Minibinder design against Immunity protein 30

The target is Immunity protein 30 from Thermoanaerobacter, or possibly one domain of it. Its site is a mostly helical surface where acidic side chains lie beside aliphatic and aromatic ones.

Target sequence: MRTSLEYLFGWGYRDIEKLEELLEAAEKFNIYPDEILEDIKEIENDPTDINSWIYSTMSLLFYKIMDEVEKEIYDKNIIKKVEKIREEFSPYVNAMDSWFNNFLDEIDLQKDKNEIIEEVIKAIEKM

Starting minibinder, with 64 residues and two helices: MRLTPEEVANIRTRLERVKAAAQRARDRLPAAKGDEEERRKLESLVFLYDEIAEVYADMLEHLA

Structure prediction before any mutation:
């Protein structure tokens, strides 16, 4: 017997655990499940697949975080690095290889919003 | 297939966290009366956290 969510995702405990942690970070950036579902639908992904939720949540987080980072930087060398990161970002093609996805796996997303932004800025400076 | 005792303990903890998150969103709904956008956001939080809680509860019932 399956619950609606278990049937919807078709995945085990670890994938749900990852989604839960991403949703907590997303809320800090004013990203809510109704917006995530709309993104899944807009890109014609399967809303019953947990990977669709993970990828759309990561994508929305990327754009919101990078928007906030750009507000904090004035150094032209860092701005060029941000532009390169945006050009290379693709949560739906080679997402595991993008700089941003690899960085998100290494930071503590339970930190406060401003701490997350600062960690991203520091990581970009070291590129 | 069965969950290990460590997995059961972790899932119970996460179940309580997710139920609390859903409840916090539910508790904010009265104050958002008249704000359609805020209510939609809060309702979507309640919906998804309730669904996640249901999955955790189902795992404990059938796999523990």

All structures and effects here are computational predictions, and none has been confirmed by experiment. Each design is made from and compared with the template, the best design so far. Mutations are always in the binder, and target residues are marked as such.

Design 1 introduces V18D in helix 1, where the valine rests against target E20. The mutation is predicted to be strongly deleterious, and no reliable binding pose emerges. A carboxylate placed beside target E20 probably exchanges a packing contact for charge repulsion.

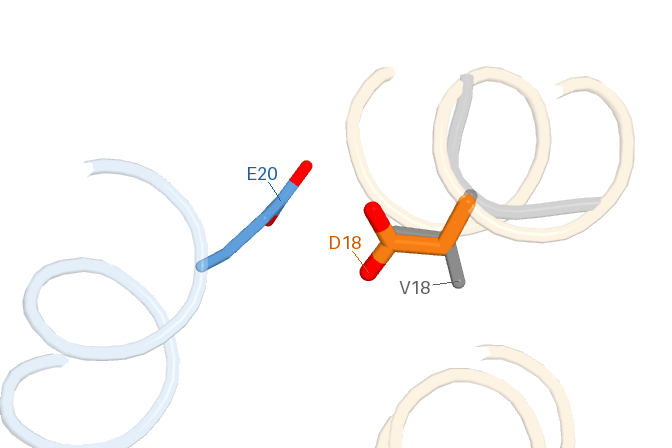
V18D overlaid on the template's pose near target E20, with the old side chain gray, the new one orange and target residues blue. Dashes in these pictures mark polar contacts in a single prediction; the text goes by what most predictions agree on, which may be fewer bonds.

Design 2 carries N10R, replacing a helix 1 asparagine that only grazes target Y13 and E17. This is predicted to be beneficial. R10 forms a salt bridge with target E17, likely because arginine supplies the reach and positive charge that asparagine lacks. Binder Y56 also gains contact with target E17, and binder L63 with target L8. N10R enters the template.

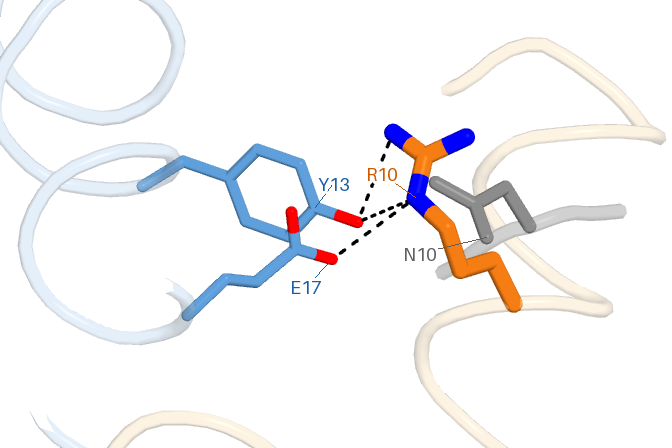
N10R with target Y13 and E17.

Design 3 combines R10S, R14G, V18I and K41Q. In the template, both arginines pair with target E17, binder R14 and V18 contact target E20, and K41 lies against target Y32. The set is predicted to be strongly deleterious, leaving the binder without a dependable placement. Stripping positive charge from a face that meets acidic residues is a plausible cause, although no mutation is isolated.

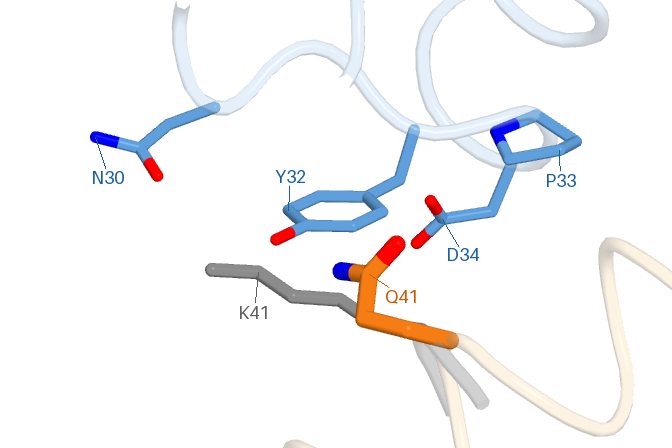
K41Q with target N30, Y32, P33 and D34.

Design 4 makes L3K, L45M, V55G and Y56W. L3 has no stable contact, L45 meets target E27, Y32 and P33, and V55 meets target I16. Y56 covers target I16 and E17 and hydrogen bonds to target E20. The predicted effect is deleterious. In a shifted pose, W56 keeps a hydrogen bond to target E20 and adds target Y13, but G55 loses target I16 and M45 loses target E27. The lost packing, along with glycine's tendency to weaken helices, may outweigh anything the larger ring offers.

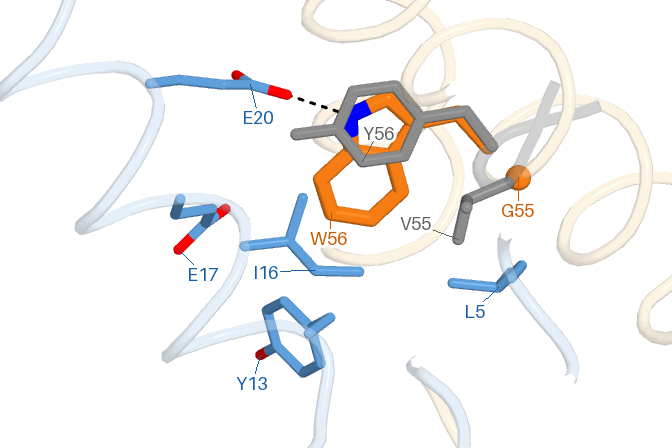
Y56W and V55G with target L5, Y13, I16, E17 and E20.

Design 5 tests L3Y, R14Y, R17V and L45F. Apart from L3 in its loop, all the old residues engage the site: binder R14 pairs with target E17 and E20, R17 pairs with target E24, and L45 sits on target E27, Y32 and P33. Together the mutations are predicted to be strongly deleterious. No trustworthy pose results, perhaps because the salt bridges are removed, though the bulk of F45 could also matter.

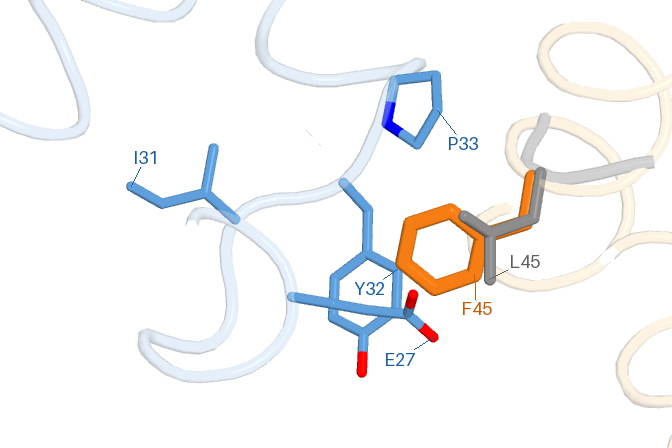
L45F overlaid on the template's pose, with target E27, I31, Y32 and P33.

Design 6 contains M1V, R14Y, S44N and I52W. M1 brushes target F9, binder R14 bridges to target E17 and E20, and I52 touches target L19. S44 fits against target P33 and D34, hydrogen bonding to the latter's backbone. A strongly deleterious effect is predicted, and the pose is uncertain. Besides removing an arginine, the design enlarges two interface side chains that may have little spare room.

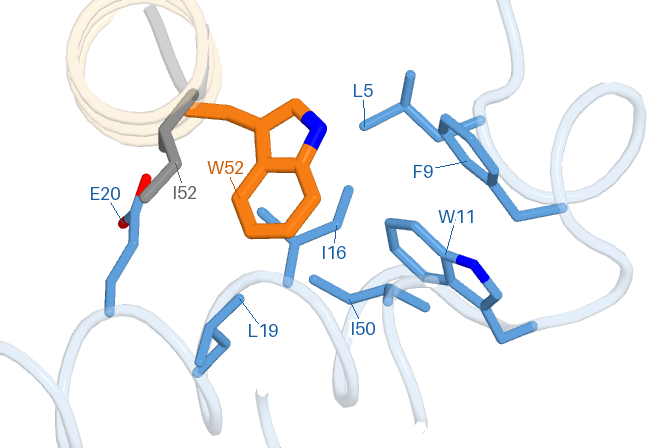
I52W with target L5, F9, W11, I16, L19, E20 and I50.

Design 7 places E38L in helix 2, at a position with no lasting target contact. The mutation is predicted to be beneficial and joins the template. L38 makes no stable contact either, but the pose shifts. Binder I11 now meets target E17, R28 pairs with target E27, and binder R14 trades its salt bridge to target E17 for a hydrogen bond to that residue's backbone. R40 and L63 lose their packing on target D34 and L8, respectively. Removing a negative charge may suit this acidic target, but any such effect is indirect.

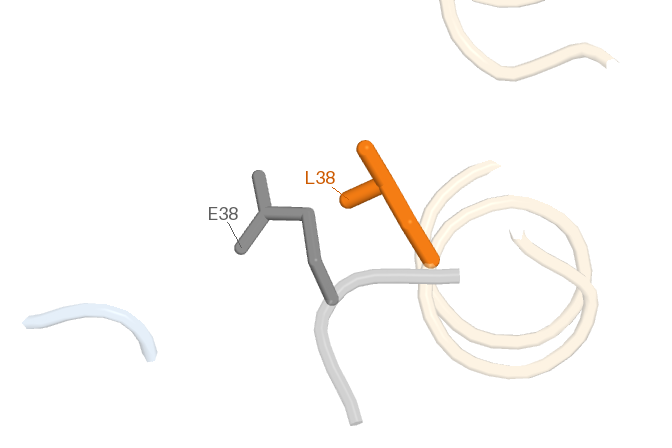
E38L, with no target residue near enough to draw.

Design 8 puts K33P in a binder loop, where the lysine does not engage the target. The prediction is neutral, so the template stays. The proline is likewise out of contact, and binder R10 moves near the like-charged target R14 without an evident net cost.

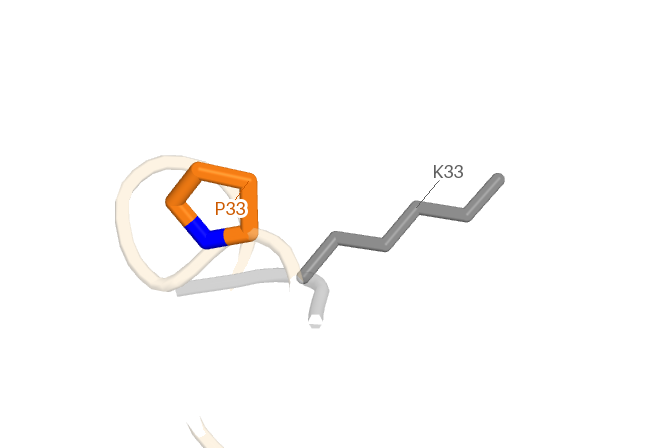
K33P, with no target residue near enough to draw.

Design 9 uses E54D to shorten a side chain that just reaches target T3. It is predicted to be neutral and is not kept. D54 has no stable contact, which suggests that the original touch contributes little.

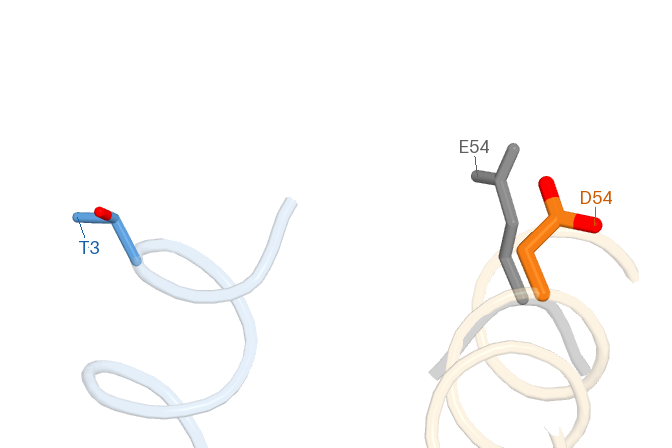
E54D with target T3.

Design 10 brings together L42A, V55E, Y56F and M59R. L42 skims target Y32, V55 contacts target L5 and I16, Y56 hydrogen bonds to target E20 while covering target I16 and E17, and M59 lies on target Y13. This combination is predicted to be strongly deleterious. The binder adopts a different pose in which none of the new residues holds a contact. Charges at the nonpolar positions 55 and 59, together with the missing tyrosine hydroxyl, probably disrupt this patch.

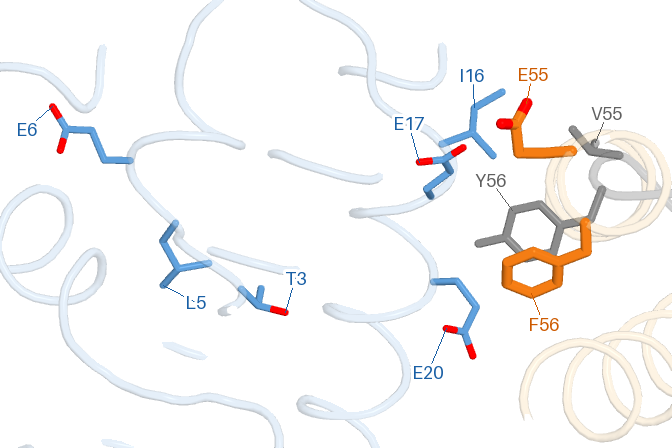
V55E and Y56F with target T3, L5, E6, I16, E17 and E20.

Design 11 has R10I, R14N, L45T and I52V. The arginines form salt bridges with target E17 and E20, respectively, L45 lies across target E27, Y32 and P33, and I52 meets target I16 and E20. The outcome is predicted to be strongly deleterious. The pose moves and I10 settles on target Y13, while N14, T45 and V52 make only glancing contacts. The shorter, uncharged side chains seem unable to replace the original ion pairs and packing.

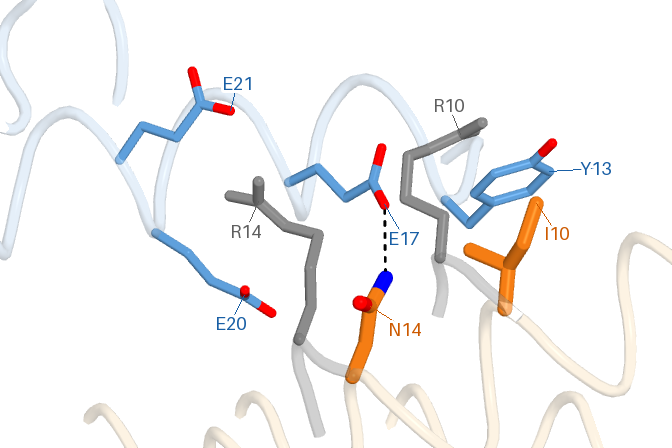
R14N and R10I with target Y13, E17, E20 and E21.

Design 12 introduces R10F, L48F, E51F and Y56L. R10 pairs with target E17, L48 nestles among target L23, P33 and W53, E51 contacts target S4 and L5, and Y56 spans target I16, E17 and E20. These mutations are predicted to be deleterious. In a shifted pose, all the phenylalanines find partners: F10 lies on target Y13 and E17, F48 adds target W11 and L19, and F51 meets target W11. However, the salt bridge at position 10 and the hydrogen bonds at 51 and 56 disappear, and L56 retains only target I16. The added nonpolar contact apparently does not compensate.

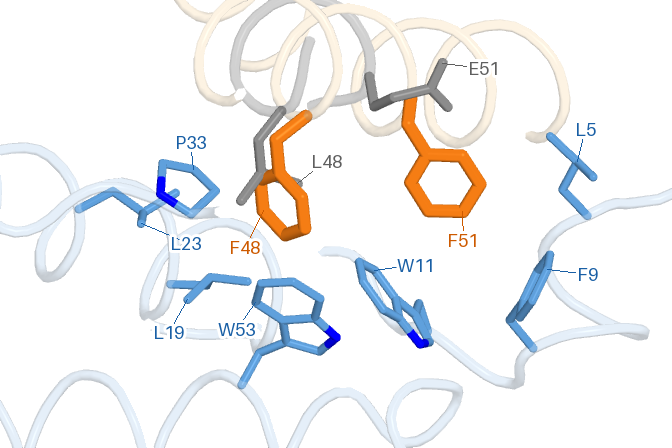
L48F and E51F with target L5, F9, W11, L19, L23, P33 and W53.

Design 13 consists of R14Y, K41H, E54Q and D58Y. Binder R14 engages target E17 and E20, and K41 rests on target Y32 while pairing with target D34 and E35. E54 hardly reaches target T3, and D58 has no stable partner. The predicted result is strongly deleterious, with no reliable pose. Loss of the two basic side chains is the likeliest explanation, since the other positions contribute so little contact.

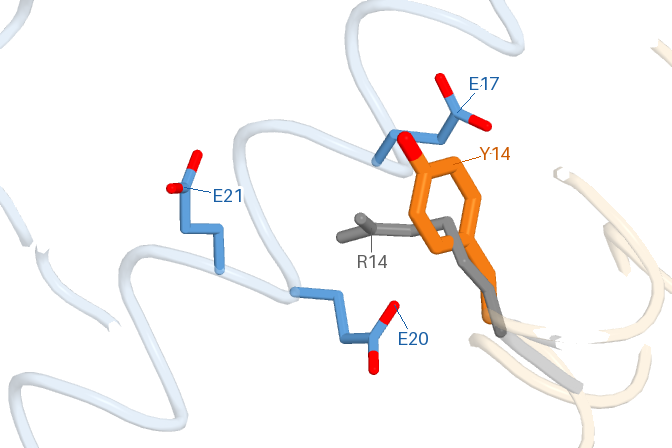
R14Y overlaid on the template's pose, with target E17, E20 and E21.

Design 14 makes K41R, L45M, I52M and E54K. K41 contacts target Y32, D34 and E35, L45 contacts target E27, Y32 and P33, I52 meets target I16 and E20, and E54 grazes target T3. The group is predicted to be strongly deleterious. M52 reaches further, to target L19 and L23, but R41 loses target E35 and M45 keeps only target P33. Binder R28 also loses its salt bridge to target E27, and Y49 its packing on target E24. These losses may explain why extra positive charge is not enough here.

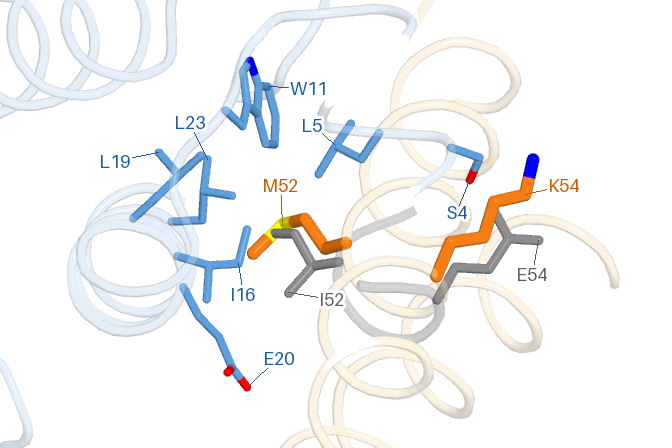
I52M and E54K with target S4, L5, W11, I16, L19, E20 and L23.

Design 15 carries P30A, K33P, F47L and L48I. Of the old residues, only L48 has stable contacts, with target L23, P33 and W53. The design is predicted to be beneficial, and all four mutations pass into the template. I48 keeps the same partners and the others remain out of contact, so the contacts do not explain the gain. Replacing a proline in helix 1 may steady the fold, but only K33P has been tested alone, with a neutral result.

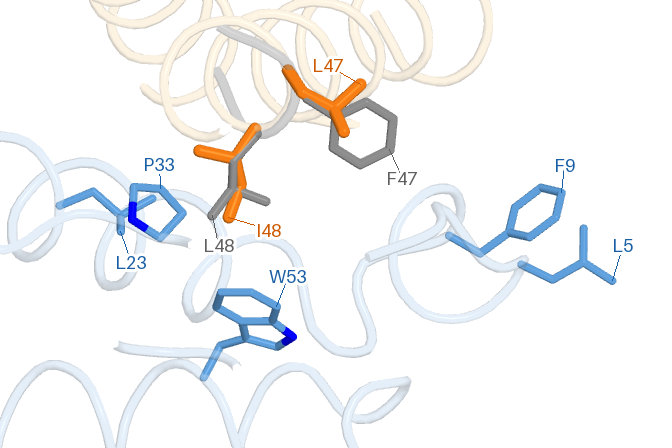
L48I and F47L with target L5, F9, L23, P33 and W53.

Design 16 applies S44E to the serine that lies on target P33 and D34 and hydrogen bonds to the latter's backbone. The mutation is predicted to be neutral and is not carried forward. E44 keeps target P33 but loses the hydrogen bond and sits near the negative charge of target D34, while I48 loses target L23 and W53. New packing may offset this, as binder I11, A21 and L38 meet target Y13, E24 and Y32, respectively.

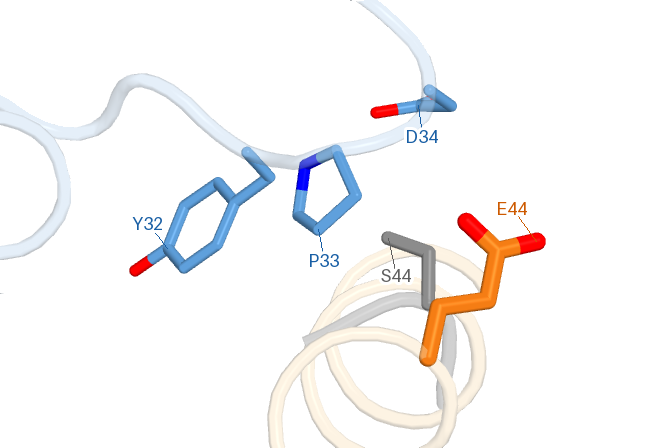
S44E with target Y32, P33 and D34.

Design 17 combines I11T, L45M, Y56F and L63F. I11 touches target E17, L45 meets target E27, Y32 and P33, Y56 packs beside its hydrogen bond to target E20, and L63 touches target L8. The effect is predicted to be strongly deleterious. M45 and F56 preserve their packing partners, but F56 cannot form the hydrogen bond, T11 scarcely reaches target E17, and F63 loses contact. Binder R28 also loses a hydrogen bond to target Y32, and Y49 its packing on target E24. Several small losses probably add up.

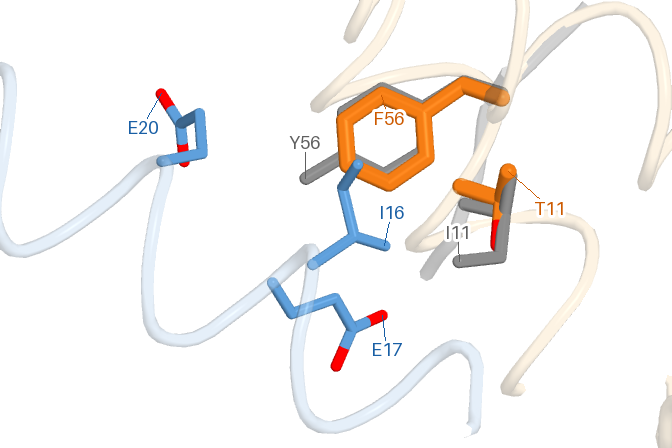
Y56F and I11T with target I16, E17 and E20.

The best design overall is design 15, which carries N10R, P30A, K33P, E38L, F47L and L48I. It is predicted to be far better than the start, and its interface is modelled with confidence.

Final sequence: MRLTPEEVARIRTRLERVKAAAQRARDRLAAAPGDEELRRKLESLVLIYDEIAEVYADMLEHLA

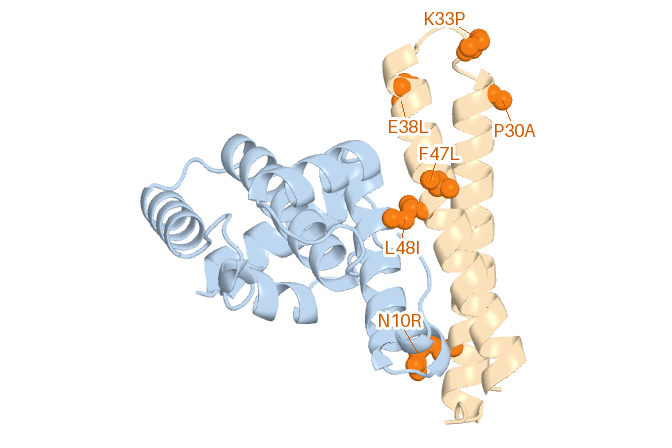
The final complex, with the target pale blue, the binder pale orange and the side chains that differ from the start as orange spheres.

The predictions favor a binder whose first helix presents long, basic side chains to the target's glutamates: R10 to target E17, R14 to target E20, R17 to target E24 and R28 to target E27. On helix 2, K41 extends this pattern to target D34 and E35. Arginine at position 10 is supported by a single mutation, as is leucine in place of glutamate at position 38, just outside the interface. Every design that replaces binder R14 fares far worse, though always alongside other mutations.

Elsewhere on helix 2, the predictions favor mostly nonpolar side chains of moderate size: L45 on target Y32 and P33, I48 among target L23, P33 and W53, I52 and V55 on target I16, M59 on target Y13 and L63 on target L8. Binder Y49 and Y56 combine packing with hydrogen bonds to target E27 and E20, respectively, while position 44 accepts serine or glutamate. The clearest thing to avoid is an acidic residue at position 18, facing target E20. With less certainty, because the mutations come in groups, the predictions also disfavor removing the interface arginines, replacing L45 or Y56, putting glycine or a charge at position 55, and trading polar contacts for aromatic bulk.